Mutating a nanobody against PqqD

The target is the pyrroloquinoline quinone biosynthesis peptide chaperone PqqD, from Actinomycetes.

Target sequence: MVSQASVPRLRPGVRLTRDPARGELALLPEGVVVLNDTAAAVLARCDGASTVAEIVARLAAEYDDVCAADVTELLDRLARRRVVALDG

Starting nanobody, numbered sequentially along the chain: QVQLVESGGGLVQAGGSLRLSCAASGFTIRYSDSHWYRQAPGKEREWVAAIIGESGTTHYADSVKGRFTISRDNAKNTVYLQMNSLKPEDTAVYYCNVWEPIARGVEIQYWGQGTQVTVSA

Predicted structure:
Amino acid sequence: MVSQASVPRLRPGVRLTRDPARGELALLPEGVVVLNDTAAAVLARCDGASTVAEIVARLAAEYDDVCAADVTELLDRLARRRVVALDG
Amino acid sequence: QVQLVESGGGLVQAGGSLRLSCAASGFTIRYSDSHWYRQAPGKEREWVAAIIGESGTTHYADSVKGRFTISRDNAKNTVYLQMNSLKPEDTAVYYCNVWEPIARGVEIQYWGQGTQVTVSA
């Protein structure tokens, strides 16, 4: 279960990129995740050193609709799909 | 863990039929867009058919229209491709491809391993 104290990181082999036709992507060893701009910004800060709370605080300065509940739910779903790993 | 497992391929004579299955685990296919693709040796991967979202609306490539039917059984979490009136030109590895919605504007694409279909004259 993801909380604001969780410390997310991208799993090994996951790479973020921008595709002209499809927009923001997370490339997986065996697949692809299509991301909206906010989701891409969240994942870009999943460095294994920042808490969810810290990530939300930084993104709220750039995006009007960022909240901890949405980020937490996104990360929980992606962790269940082995895109991210979590501490806490 | 999410997994797509394809089955039902094989060797069949022209004019024959095969039914391919793509069994999904780790998510429900009910809300997903599910596709079949195929790739013949030395050719680019080609889209074949789709069953879209909860409504289950179907679409087909012109080359298979009238001969192939895509369907879905939500209780078995499985997508099917019924292939009738098979031709040597249908020989290919057939791949299941599913797009799972995770959140608004966020979705994950999955591929199966492929199943070989060989149609002999």

Every structure and change in binding here comes from a computer model's predictions, and none is measured.

Round 1. We begin in the binder's CDR3 with E100W/I102Y/V106I/E107I, which is expected to be a much weaker binder than the starting design. Originally, E100 forms a salt bridge with target R81, I102 lies against target R77 and R81, V106 against target L35 and L74, and E107 pairs backbones with target V34. The variant has no reliable pose, so we cannot single out a cause.

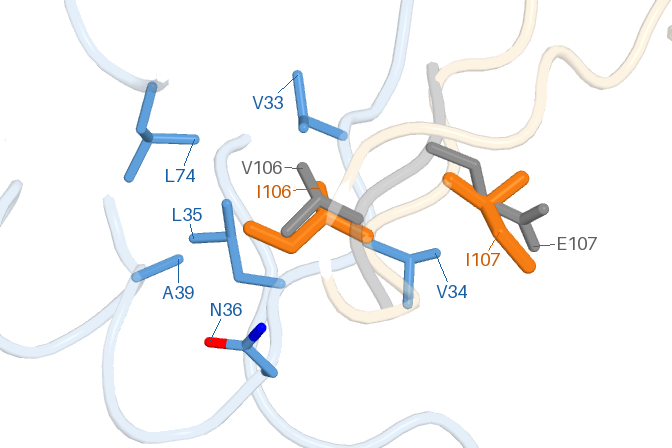
V106I/E107I overlaid on the earlier pose near target V34, L35 and L74, with old side chains gray, new ones orange and target residues blue. In every panel, a dashed line is a polar contact in that particular model; some don't hold up in repeat predictions, and the text doesn't count them.

Round 2. E100Y/G105S/I108L/Y110F, also in CDR3, gives what is expected to be a far weaker binder. Before the change, G105 hydrogen-bonds to the backbone of target N36, I108 rests on target V33 and R81, and Y110 grazes that arginine. No dependable pose emerges. Perhaps serine crowds a spot suited to glycine, but E100's salt bridging group is gone too.

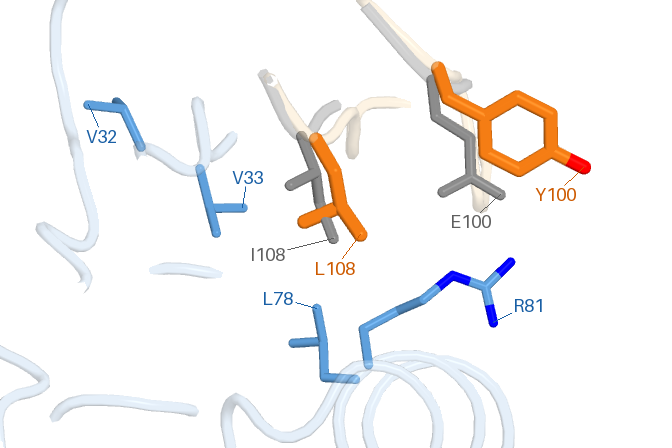
I108L/E100Y overlaid on the earlier pose near target V33, L78 and R81.

Round 3. With the single CDR3 mutation Q109E, we have a design expected to be a stronger binder. The backbone hydrogen bond to target V32 stays, and the glutamate adds a salt bridge with target R22. A negative charge beside that arginine is the likely benefit. This becomes the best design so far.

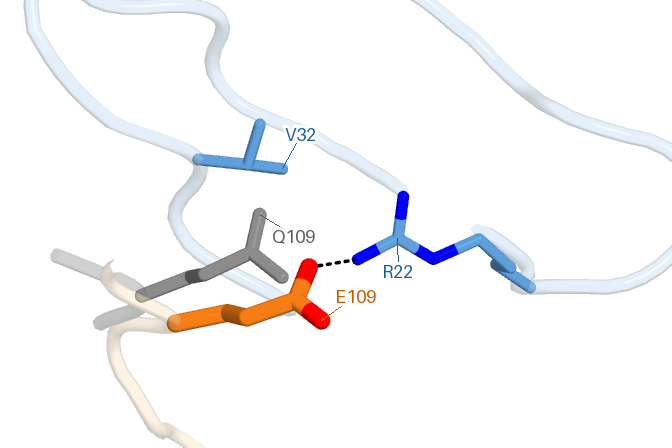
Q109E beside target R22 and V32.

Round 4. E107D/I108V is expected to be a much weaker binder than the best design so far. These CDR3 residues run along a target strand, E107 bonding to its V34 and I108 touching its V33. Both side chains lose just one carbon, yet the model cannot place the variant with confidence. Aspartate's poor fit to strands may matter, as may valine's shorter reach.

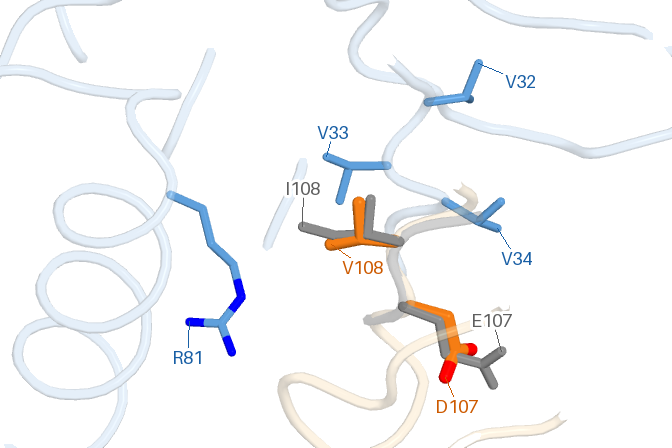
I108V/E107D near target V33, V34 and R81.

Round 5. Next is E109D, expected to bind about as well as the best design so far. The shorter acid loses the salt bridge to target R22, but keeps the backbone pairing with target V32 and adds another hydrogen bond there. Binder I108 gains target L28, while it and binder I102 lose their packing against target R81. The salt bridge itself therefore seems dispensable, though we keep E109.

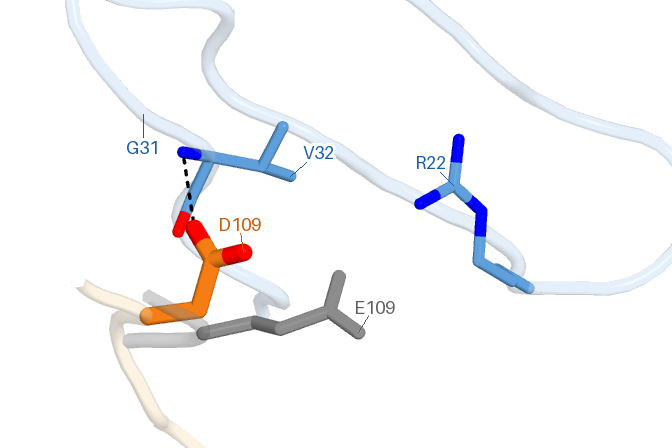
E109D with target R22, G31 and V32.

Round 6. For I102M/G105L in CDR3, the expectation is a far weaker binder. I102 normally nestles against the target helix and hydrogen-bonds through its backbone to target R77, while G105 meets target N36. The new pose is too uncertain to read. Leucine may be too bulky to replace glycine, although the methionine could also be responsible.

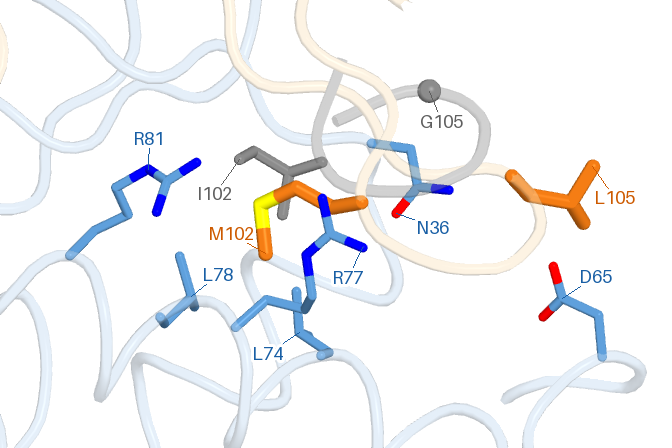
I102M/G105L near target N36, L74, R77 and R81.

Round 7. A103K/V106F/E107K/Y110K, all in CDR3, is expected to be a much weaker binder. A103 had been brushing target L74 and R77, with V106 resting on the same leucine. There is no trustworthy pose afterward. Three new lysines may be unwelcome on an arginine-rich surface, and phenylalanine may overfill the valine's space.

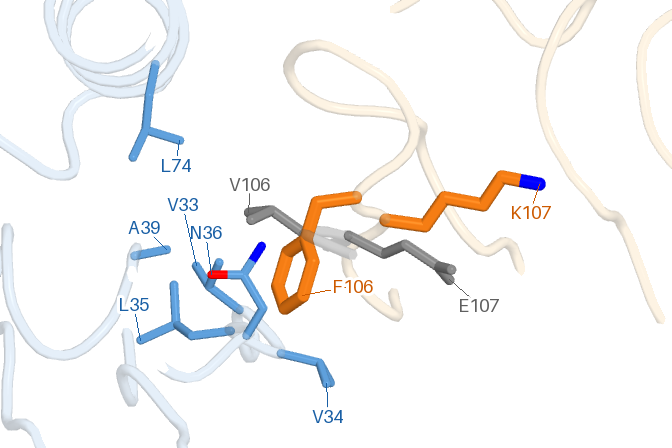
V106F/E107K overlaid on the earlier pose near target V34, L35 and L74.

Round 8. Now take E100W/R104Y in CDR3: we expect a far weaker binder. It removes the salt bridge to target R81 and replaces R104, whose backbone hydrogen-bonds to target N36. The model finds no convincing arrangement, so the effects of the two aromatic rings cannot be separated.

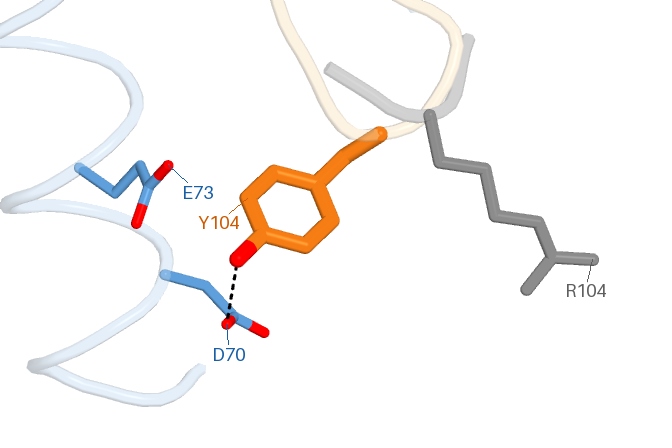
R104Y near target D70 and E73.

Round 9. A much weaker binder is also expected from the CDR3 pair E100Y/V106E, and its pose is unresolved. Putting a charge where valine meets target L74 is plausibly costly, since that contact is hydrophobic. An aromatic residue again faces target R81, though, so neither mutation is tested alone.

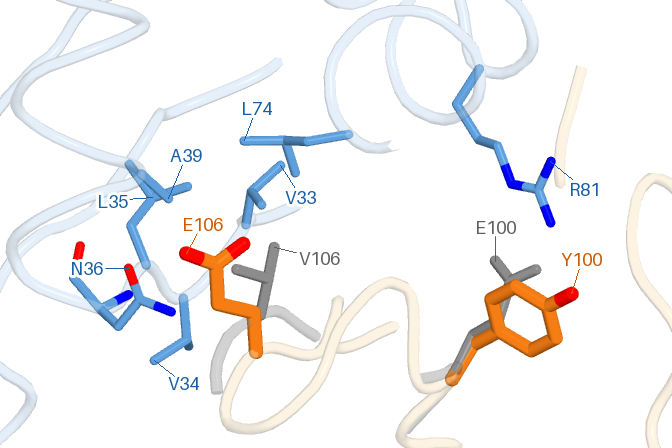
V106E/E100Y overlaid on the earlier pose near target L35, L74 and R81.

Round 10. E107L/E109W is expected to be a weaker binder. Both CDR3 positions keep their backbone bonds to the target strand. The leucine now leans on target V34, and the tryptophan on target R22 and V34. But the salt bridge disappears, and binder W99 loses its own contact with that valine. The added packing apparently fails to repay the lost charge or displaced contact.

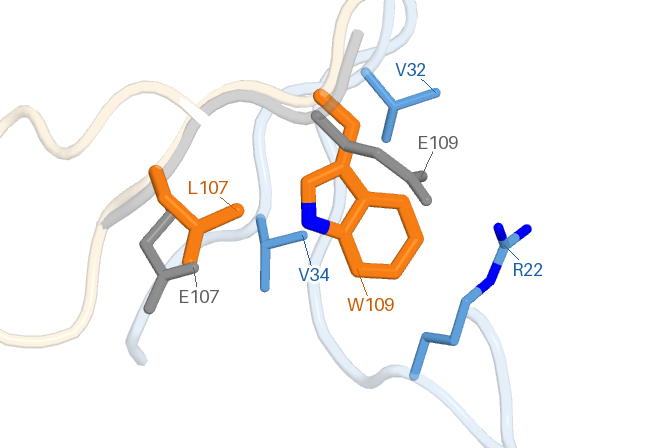
E109W/E107L with target R22, V32 and V34.

Round 11. In the middle of CDR3, A103V/R104P yields what is expected to be a stronger binder. Where alanine only skimmed the target helix, valine sits against target E73 and L74. Proline preserves the backbone hydrogen bond to target N36 and may stiffen the loop. Binder Y110 also picks up target E30. Either mutation could account for the gain, and we carry both forward.

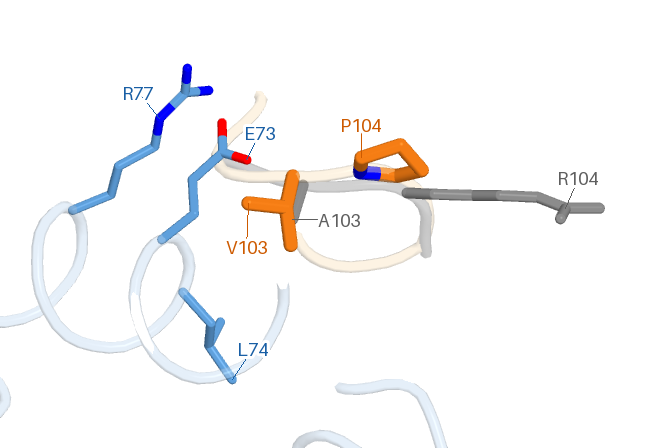
A103V/R104P beside target E73, L74 and R77.

Round 12. W99F/E107P is expected to be a far weaker binder than this new best design. Both CDR3 residues had engaged target V34, W99 by its ring and E107 by its backbone. The pose is now unreliable. Proline has no backbone NH to donate, so it could break the strand pairing, although the smaller ring may contribute.

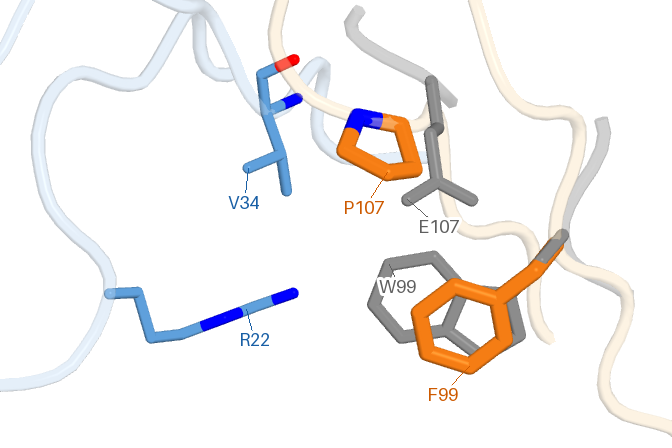
W99F/E107P overlaid on the earlier pose near target R22 and V34.

Round 13. V103L alone gives a design expected to be a weaker binder. Leucine keeps the contacts with target E73 and L74 and reaches target R77 as well, but binder Y110 loses target E30. Perhaps the longer side chain nudges the whole CDR3 loop. Touching more of the helix does not guarantee a better fit.

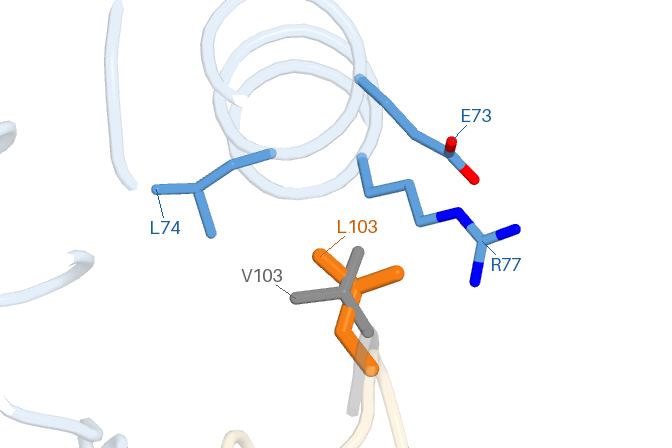
V103L against target E73, L74 and R77.

Round 14. We expect I52L/T57I/W99F/E107P to be a much weaker binder. I52 and T57 lie in CDR2 and have no lasting contact with the target. The other two mutations repeat round 12, and again no credible pose appears. That pair is probably enough to explain the result.

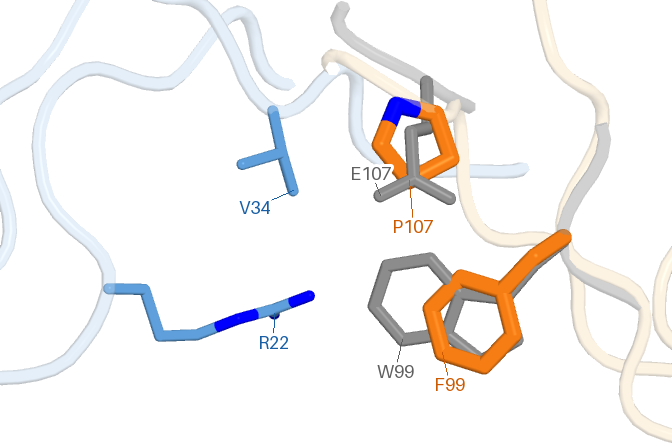
E107P/W99F overlaid on the earlier pose near target R22 and V34.

Round 15. E100S/E107Q, in CDR3, is expected to be a stronger binder. Serine trades the salt bridge to target R81 for a hydrogen bond, while glutamine keeps the backbone pairing with target V34. Binder F27 in CDR1 now packs against that arginine, binder Y110 hydrogen-bonds to it, and binder V2 reaches target E30. The small serine may make room for these neighbors, though we cannot separate its effect from glutamine's. Both mutations stay.

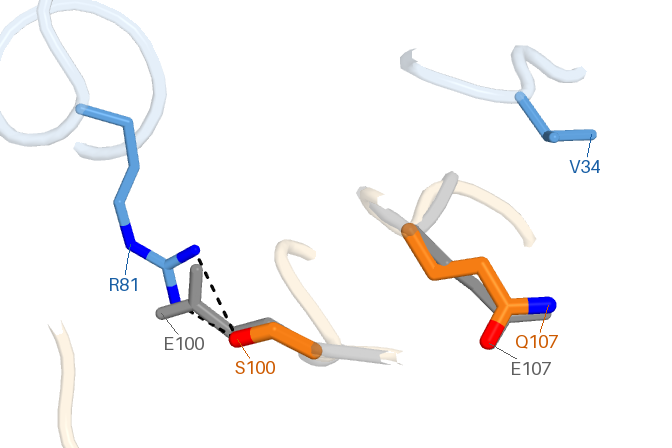
E107Q/E100S with target V34 and R81.

Round 16. With I29V/T57I, in CDR1 and CDR2 respectively, expected binding is essentially unchanged. Neither position makes steady contact with the target before or after, which fits the outcome. We keep the design from round 15.

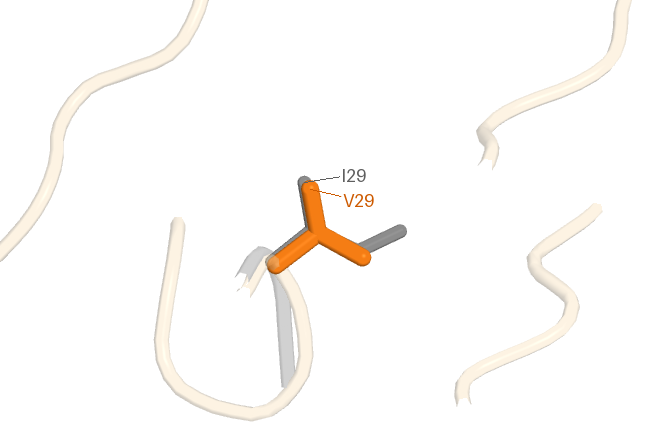
I29V, with no target residue close enough to be drawn.

Round 17. The CDR3 pair G105S/Y110V is expected to be a far weaker binder. G105 had been bonding to target N36, and Y110 had been bridging target E30 and R81. No firm pose is left to inspect. Valine lacks tyrosine's reach and hydroxyl, and every replacement of this glycine has accompanied a large predicted loss, so both are suspects.

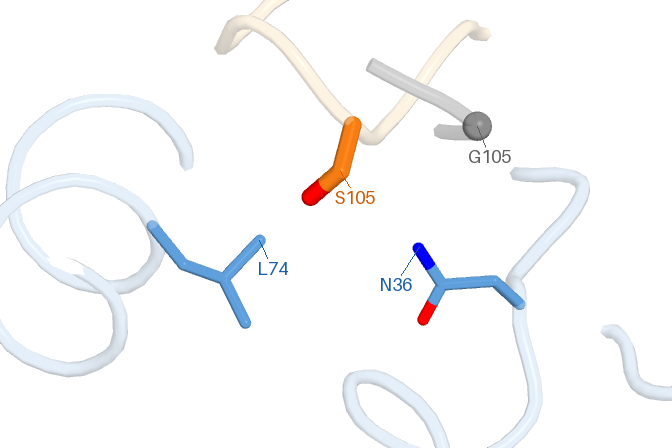
G105S overlaid on the earlier pose near target N36 and L74.

Round 18. From S32A/S55A/T57I/W99Y we get what is expected to be a stronger binder. Binder position 32 in CDR1 and positions 55 and 57 in CDR2 make no steady target contact. In CDR3, Y99 gives up tryptophan's packing on target V34 and only grazes target R22. Binder Q107 now rests on that valine, and binder Y110 adds target G31. The smaller ring may let the loop settle, but no mutation is isolated. All four are kept.

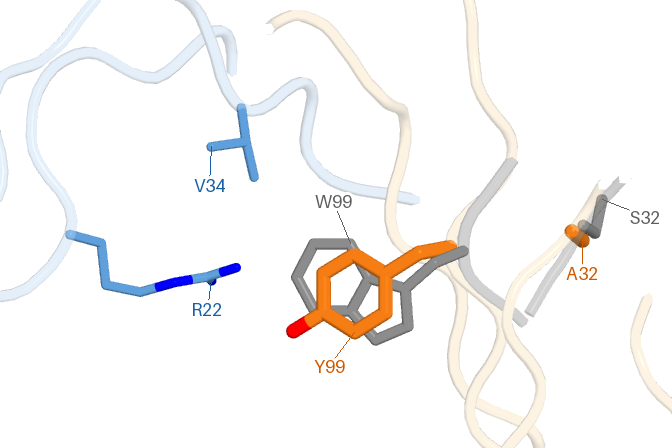
W99Y/S32A, shown with target R22 and V34.

Round 19. S100E/I102K in CDR3 is expected to be a much weaker binder. S100 had been hydrogen-bonding to target R81, with I102 tucked against target R77, L78 and R81. The variant cannot be positioned reliably. Glutamate was tolerated at 100 earlier, so suspicion falls more on lysine, which puts a positive charge between two arginines.

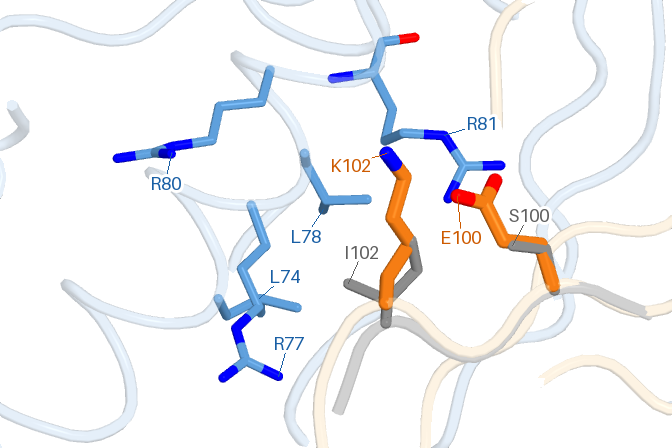
I102K/S100E overlaid on the earlier pose near target R77, L78 and R81.

The best design overall comes from round 18 and carries S32A/S55A/T57I/W99Y/E100S/A103V/R104P/E107Q/Q109E. It is expected to be a much stronger binder than the start, and its interface is modelled with confidence.

Final sequence: QVQLVESGGGLVQAGGSLRLSCAASGFTIRYADSHWYRQAPGKEREWVAAIIGEAGITHYADSVKGRFTISRDNAKNTVYLQMNSLKPEDTAVYYCNVYSPIVPGVQIEYWGQGTQVTVSA

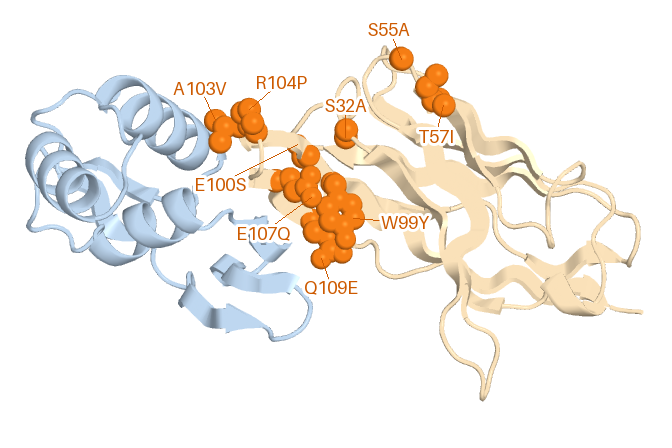
The final complex, with the target pale blue, the binder pale orange and side chains that differ from the start as orange spheres.

So what does this target want? The predictions favor a CDR3 whose backbone, at binder positions 105, 107 and 109, bonds to target N36, V34 and V32. Along that stretch they favor glycine at 105, glutamine at 107 and an acid at 109, near target R22, with proline suiting position 104.

They also favor medium-sized hydrophobic side chains: binder I102 against target R77, L78 and R81, binder V103 and V106 on target L74, and binder I108 on target L28, V33 and R81. Target R81 is further surrounded by binder F27, the small polar S100 and the hydroxyl of Y110, whose ring reaches target E30 and G31.

The predictions argue against leucine at binder position 103. More tentatively, because these mutations came in groups, they argue against aromatic residues at 100, charges at 102 or 106, proline at 107 and any replacement of G105.